The target was an HPt domain-containing protein from an Acidobacteriota bacterium: MRGRKTLDAQALLATVDGDKEFLRRLVDLFFESCPGYLSEMRDSIARGHREGFCKAAHALKGGLGALHADASFDPALQMERIGREGNLAEAGQLQTVLEQELELLRPALTDLAERGAG

The starting design was a 79-residue minibinder: MKEEEKRKQIIFNLKIIKRLIDKIRDIIDIIIEIIEENEEEGEEDEEELEEYIEQINKLEFLSHMIKQLLKEIKKEIEQ

Modelled complex:
């Protein structure tokens, strides 16, 4: 997981046309959304509510893919698959992994929005 | 003064929405181009299918961000 890139900075800068203010706002919006999705996923695990779990995992996966955040995207994809096909009881440990990758992702995105890749 | 700050925040968020809409238009153009190329050649390969799916995922993300910004604007108006 961590051997994958935390962030493909060049791909993301291309997506935002090098606009740091736009990038900064996208990063802010994404991380404003994360606590709600993560909370919904944990609540859904506790209650066995598969539908809510899948929707939250799908939303996180979509955002991480668009942000080119490979290391976080992989566990989010696995969470989505567990919600569709697997045993929700297995999701708790994987969500901890996802949360750890998101903590690495936040400073990487903040640095990119302040400095740019060049 | 509080009202003026609310108006400035609303305008800022609307400008961000305009940037998001511009990117959505660009991505839609890419998807249409992929579809039109496949019709002319009559073939698809794995790289074009992967690119198509990636563009759809970008659209979903940008749409969610617009929805979030609209929720913020609605909250500012209601307060």
């Amino acid at each position: 997981m961590r051997g994958r890139k935390t962030l493909d900075a060049q791909a993301l800068l291309a997506t935002v046309d090098g606009d740091k203010e736009f990038l900064r706002r996208l990063v802010d919006l994404f991380f404003e959304s994360c606590p709600g999705y993560l909370s919904e996923m944990r609540d859904s695990i506790a209650r066995g509510h598969r539908e809510g779990f899948c929707k939250a995992a799908h939303a996180l996966k979509g955002g991480l893919g668009a942000l080119h955040a490979d290391a976080s995207f992989d566990p989010a994809l696995q969470m989505e698959r567990i919600g569709r096909e697997g045993n929700l009881a297995e999701a708790g440990q994987l969500q901890t992994v996802l949360e750890q990758e998101l903590e690495l992702l936040r400073p990487a995105l903040t640095d990119l929005a302040e400095r740019g890749a060049g | 003064m509080k009202e003026e700050e609310k108006r400035k925040q609303i305008i800022f968020n609307l400008k961000i929405i305009k940037r998001l809409i511009d990117k959505i238009r660009d991505i839609i153009d890419i998807i249409i181009e992929i579809i039109e190329e496949n019709e002319e050649e009559g073939e698809e390969d794995e790289e074009e299918l992967e690119e198509y799916i990636e563009q759809i995922n970008k659209l979903e993300f940008l749409s969610h961000m617009i929805k979030q910004l609209l929720k913020e604007i609605k909250k500012e108006i209601e307060q």

The site was largely helical. Target Phe22, Leu26, Leu29 and Phe30 formed a hydrophobic surface beside the small residues Gly62, Gly63 and Ala66, with charged and polar groups around the rim. Binder helix 1 lay against target Phe22 and Arg25, while helix 2 ran past target Ala66 and Leu29. All structures and effects on binding were computed, not measured.

## Trial 1

Lys58→Ile, in binder helix 2, increased predicted affinity over the starting design. The lysine had only grazed target Thr15, Ala66 and His68, whereas isoleucine rested against Ala66, probably a better match for that nonpolar methyl group. Although binder Gln68 lost its hydrogen bond to target Ser33, this design became the running best.

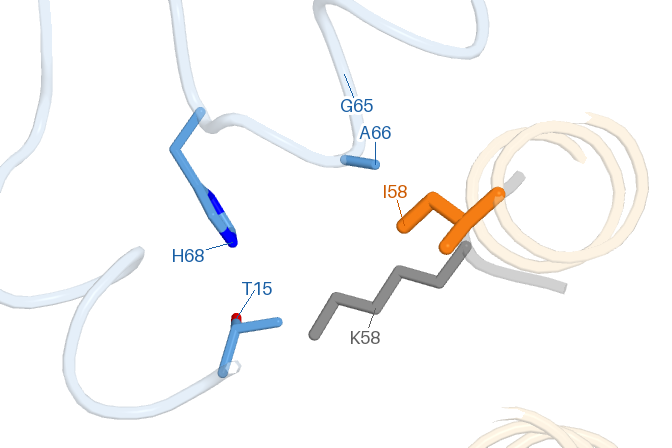
Lys58→Ile near target Thr15, Ala66 and His68, with the old side chain gray, the new one orange and target residues blue. In every panel, a dashed line is a polar contact in that particular model; a bond that most other predictions lack is treated as absent in the text.

## Trial 2

With Ile58→Trp, predicted affinity decreased. Tryptophan kept the contact with target Ala66 and reached Thr15, but binder Arg19 lost a salt bridge to target Asp17. The bulky ring may have disturbed the fit, and Ile58 stayed.

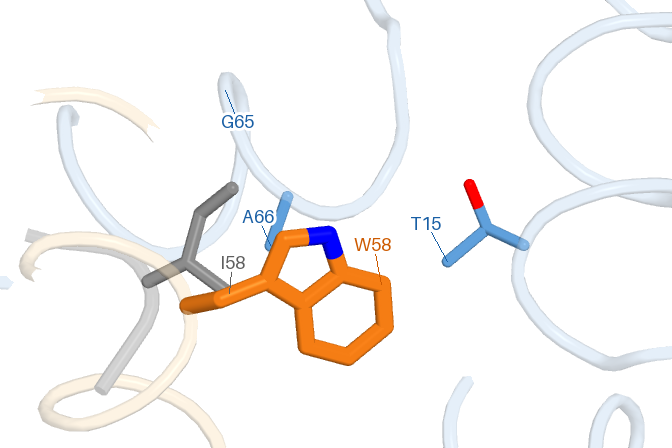
Ile58→Trp beside target Thr15, Gly65 and Ala66.

## Trial 3

Leu20→Met, in helix 1, left predicted affinity about the same. Both hydrophobic side chains lay against target Phe22, which apparently accepted either shape. Leucine was retained.

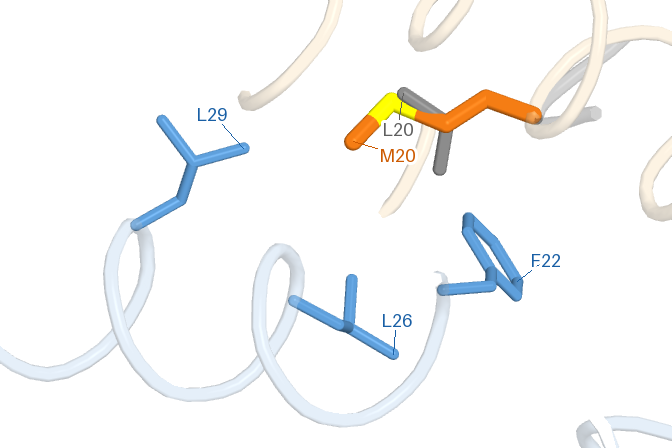
Leu20→Met with target Phe22, Leu26 and Leu29.

## Trial 4

Combining Phe12→Tyr in helix 1 with Leu69→Tyr and Glu72→Tyr in helix 2 decreased predicted affinity sharply. Binder Phe12 had touched target Glu21 and Arg25, Leu69 had covered target Leu29, and Glu72 had formed a salt bridge with target Arg25. The variant could not be placed reliably, so its contacts offered no explanation, and it was dropped.

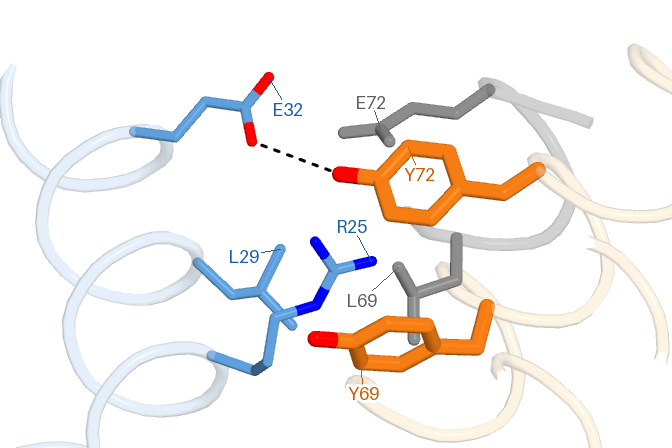
Leu69→Tyr and Glu72→Tyr near target Arg25, Leu29 and Glu32.

## Trial 5

Ile16→Val in helix 1, with Glu60→Trp and His64→Phe in helix 2, produced a large decrease in predicted affinity. Binder Ile16 had contacted target Phe22 and Arg25, while Glu60 and His64 had hydrogen-bonded to target His58 and Tyr37, respectively. Replacing these polar partners may have contributed, but the new pose was too uncertain to tell. None of the substitutions was kept.

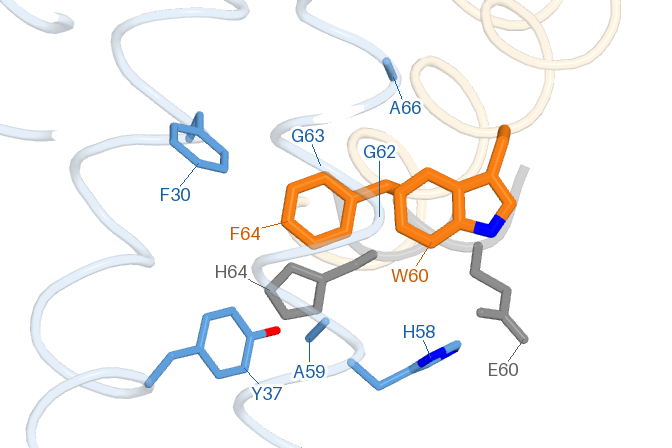
Glu60→Trp and His64→Phe with target Phe30, Tyr37 and His58.

## Trial 6

Leu20→Met, Ile58→Ala and Glu60→Trp together decreased predicted affinity and were discarded. Methionine still met target Phe22, but alanine lost the contact with target Ala66, and tryptophan lost the hydrogen bond to target His58. Since Leu20→Met alone had been neutral, the two helix 2 changes were the likelier causes.

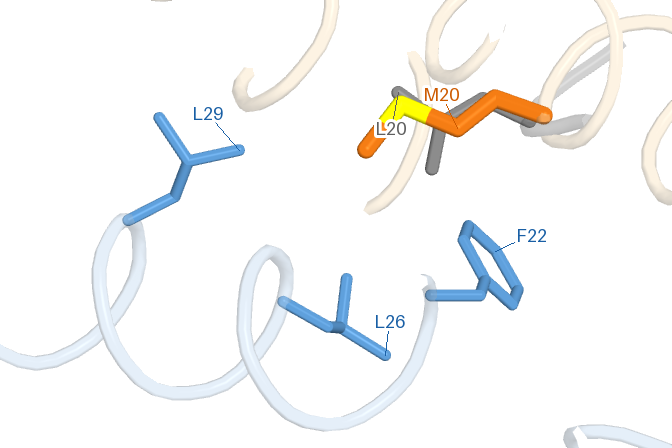
Leu20→Met beside target Phe22, Leu26 and Leu29.

## Trial 7

After Gln68→Arg in helix 2, predicted affinity was essentially unchanged. Glutamine had only skimmed the target, whereas arginine formed a salt bridge with target Glu32 and hydrogen bonds to Ser33 and the Leu29 backbone. Binder Asn13 and His64 lost hydrogen bonds to target Arg25 and Tyr37, perhaps offsetting the gain. Glutamine stayed.

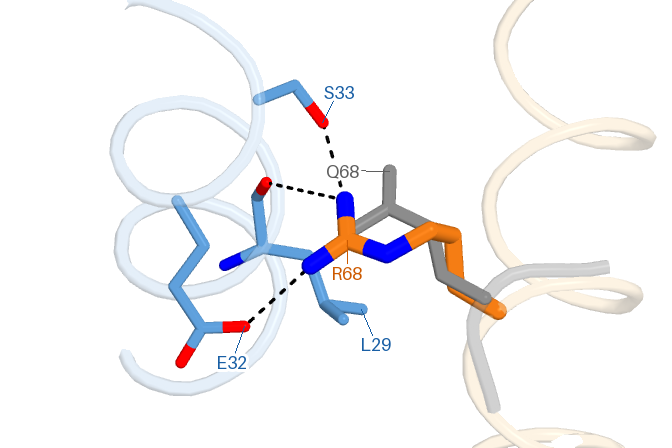
Gln68→Arg with target Leu29, Glu32 and Ser33.

## Trial 8

Arg19→Gln and Leu20→Lys in helix 1, together with Glu60→Gln, greatly decreased predicted affinity and were rejected. Binder Arg19 had paired with target Asp17 and Asp19, hydrogen-bonded to the target's Val16 backbone and, like binder Leu20, leaned on target Phe22. Removing that charge while placing another beside an aromatic ring was plausibly costly, although no dependable pose emerged to show it.

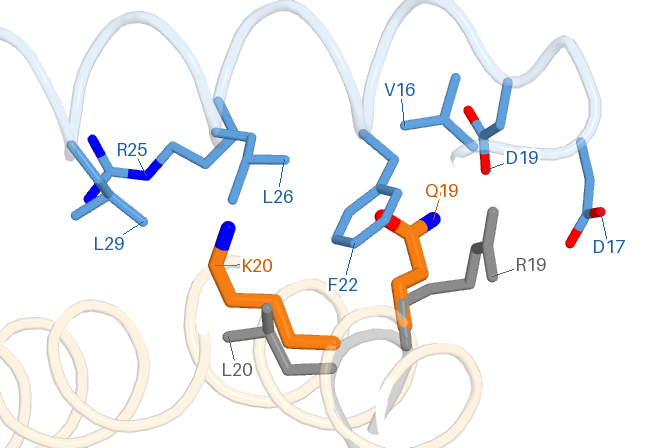
Arg19→Gln and Leu20→Lys, overlaid on the earlier design's pose, near target Asp17, Asp19 and Phe22.

## Trial 9

Ile53→Asp and Phe61→Trp, both in helix 2, brought a large increase in predicted affinity. Position 53 had no steady target contact in either form. Tryptophan preserved phenylalanine's contacts with target Leu26, Phe30, Gly63 and Ala66 and added Gly62. Glycines leave room for a broad ring to approach the backbone, so tryptophan was the likelier contributor, though it was not tested alone.

Nearby, binder Glu54 met target Phe73, and binder Asn57 hydrogen-bonded to the backbone of target His58. Both substitutions joined Ile58 in the running best.

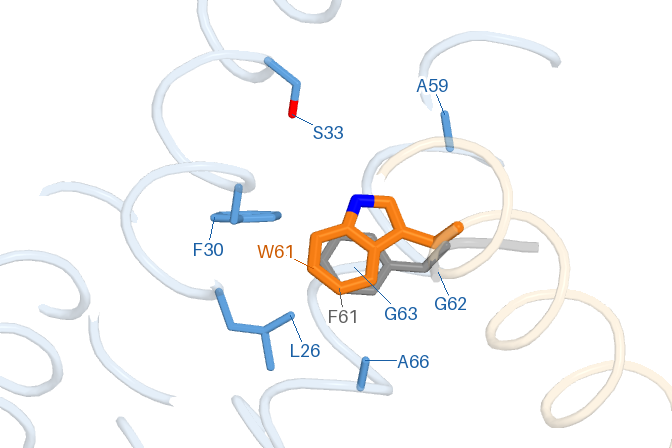
Phe61→Trp among target Leu26, Phe30, Gly62, Gly63 and Ala66.

## Trial 10

With Ile16→Thr in helix 1 and Glu48→Phe and His64→Glu in helix 2, predicted affinity increased. Threonine kept the contact with target Arg25 but gave up Phe22, and neither Phe48 nor Glu64 steadily touched the target. Elsewhere, binder Trp61 and Asn13 gained hydrogen bonds to target Tyr37 and Arg25, while binder Glu72 lost its salt bridge. The benefit may have been indirect and could not be assigned to one substitution. All three were carried forward.

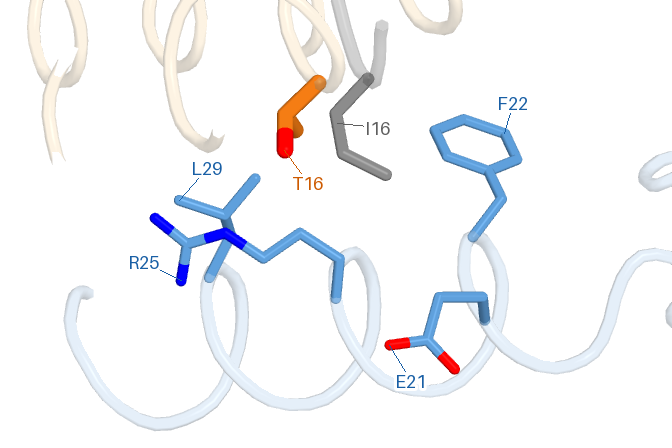
Ile16→Thr near target Glu21, Phe22 and Arg25.

## Trial 11

The helix 2 substitutions Trp61→Val, Gln68→Leu and Glu72→Trp decreased predicted affinity. Valine reached only target Gly62 and Gly63, losing the ring's wider packing and its hydrogen bond to target Tyr37. Binder Leu68 and Trp72 both lay against target Leu29 and Glu32, but Gln68's hydrogen bond to Glu32 was gone. The new packing apparently could not repay these losses, and the running best stood.

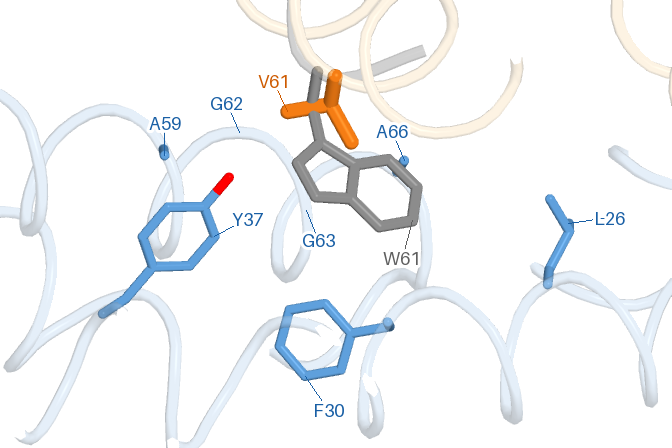
Trp61→Val with target Leu26, Phe30, Tyr37, Gly62 and Gly63.

## Trial 12

Arg7→Ile and Lys15→Tyr, in helix 1, made little difference to predicted affinity. Neither position held a steady target contact before or after, which probably explained the tolerance. Neither substitution was adopted.

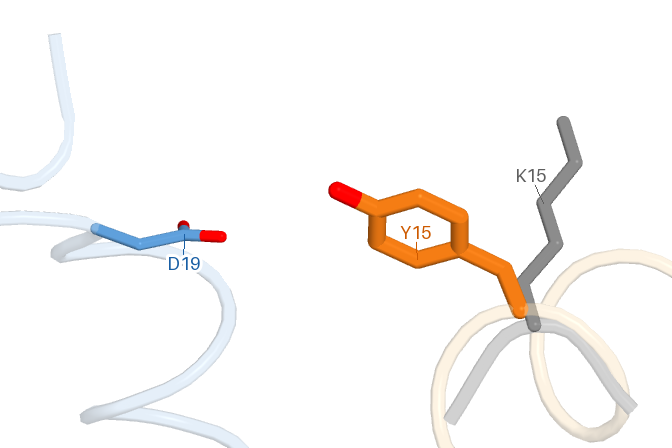
Lys15→Tyr with target Asp19.

## Trial 13

When Glu47→Gln and Leu62→Phe were made in helix 2, predicted affinity held steady. Position 47 stayed off the interface. Phenylalanine settled against target Leu26 and Ala66, where leucine had merely brushed Leu26, but binder Trp61 lost its packing against target Tyr37, possibly an even trade. The pair was set aside.

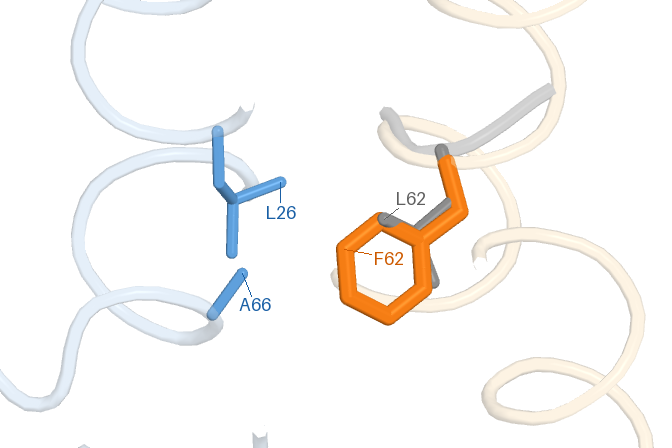
Leu62→Phe beside target Leu26 and Ala66.

## Trial 14

Ile21→Gln in helix 1, combined with Leu62→Phe and Gln68→Arg, left predicted affinity much as it was. Position 21 made no lasting target contact. Binder Phe62 again met target Leu26 and Ala66, and Arg68 bonded to target Leu29, Glu32 and Ser33. Binder Trp61, however, lost packing against target Leu26 and Tyr37, which may have cancelled the additions. Nothing was carried forward.

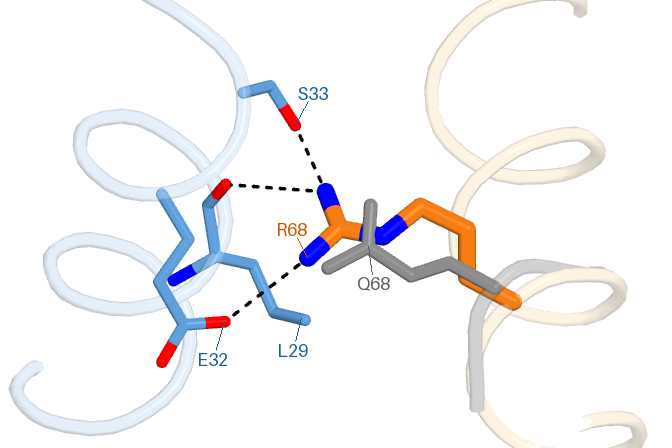
Gln68→Arg near target Leu29, Glu32 and Ser33.

## Trial 15

Gln68→Arg alone, on the current running best, gave no appreciable change in predicted affinity. A hydrogen bond to target Glu32 became a salt bridge and a bond to target Ser33 appeared, while binder Trp61 lost packing against target Tyr37. Polar pairs at a rim must compete with water, which may explain why arginine repeatedly added little. Gln68 remained.

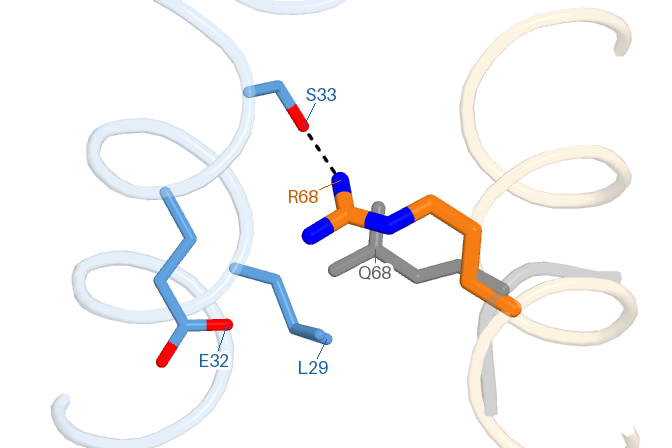
Gln68→Arg beside target Leu29, Glu32 and Ser33.

## Trial 16

With Asn13→His in helix 1 and Glu54→Leu in helix 2, predicted affinity stayed about level. Histidine only grazed target Arg25, losing asparagine's hydrogen bond, while leucine touched target Phe73 as glutamate had. Either both effects were small or they offset each other, and neither substitution was kept.

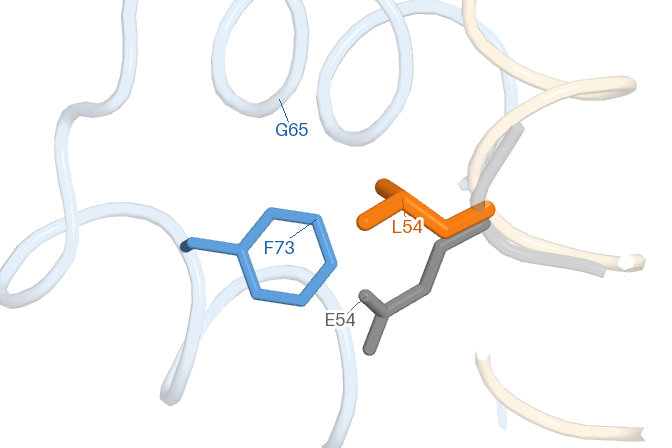
Glu54→Leu with target Gly65 and Phe73.

## Trial 17

Glu60→Leu, in helix 2, decreased predicted affinity. Leucine could not hydrogen-bond to target His58 and found no other steady contact. Binder Asn57 also lost bonds to target Lys61 and the His58 backbone, and binder Glu54 left target Phe73. Glutamate therefore seemed to steady this stretch of the interface, and it was retained.

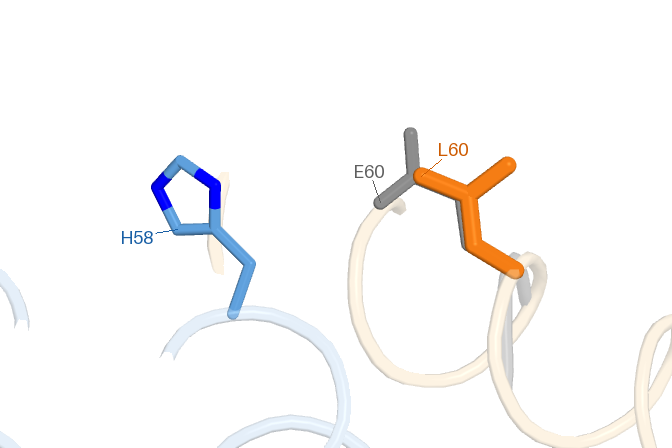
Glu60→Leu beside target His58.

## What the predictions favored

The best design overall came from trial 10 and carried Ile16→Thr, Glu48→Phe, Ile53→Asp, Lys58→Ile, Phe61→Trp and His64→Glu. Its predicted affinity was far above that of the starting design, and its interface was modelled with confidence.

Its sequence was: MKEEEKRKQIIFNLKTIKRLIDKIRDIIDIIIEIIEENEEEGEEDEEFLEEYDEQINILEWLSEMIKQLLKEIKKEIEQ

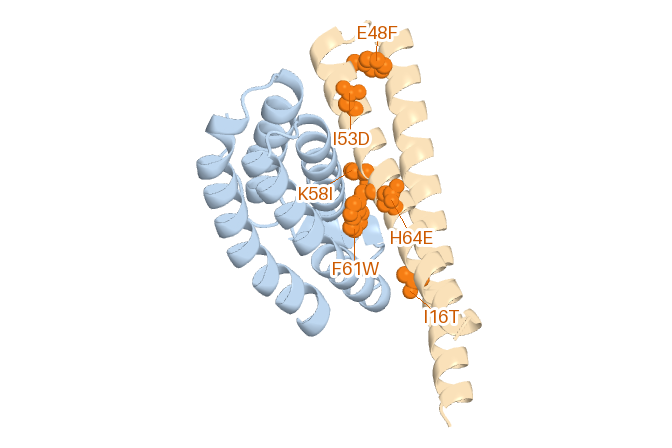
The final complex, with the target pale blue, the binder pale orange and side chains that differ from the start as orange spheres.

On binder helix 2, the predictions favored a large aromatic residue at position 61, where tryptophan covered target Gly62 and Gly63, reached Leu26 and Phe30, and hydrogen-bonded to Tyr37. They also favored a medium-sized hydrophobic side chain at position 58, against target Ala66, and glutamate at position 60, which joined binder Asn57 in bonding to target His58. Binder Met65 and Leu69 covered target Leu29, and on helix 1 the positive Arg19 paired with target Asp19, though none of these three was varied alone. Either leucine or methionine at position 20 suited target Phe22.

The predictions disfavored lysine or tryptophan at position 58 and leucine at 60. Combinations that shrank Trp61, removed Arg19 while charging position 20, or put tyrosines at 12, 69 and 72 also fared worse, as did every combination that replaced Glu60. Extra contacts from binder Phe62 or Arg68 brought no predicted gain.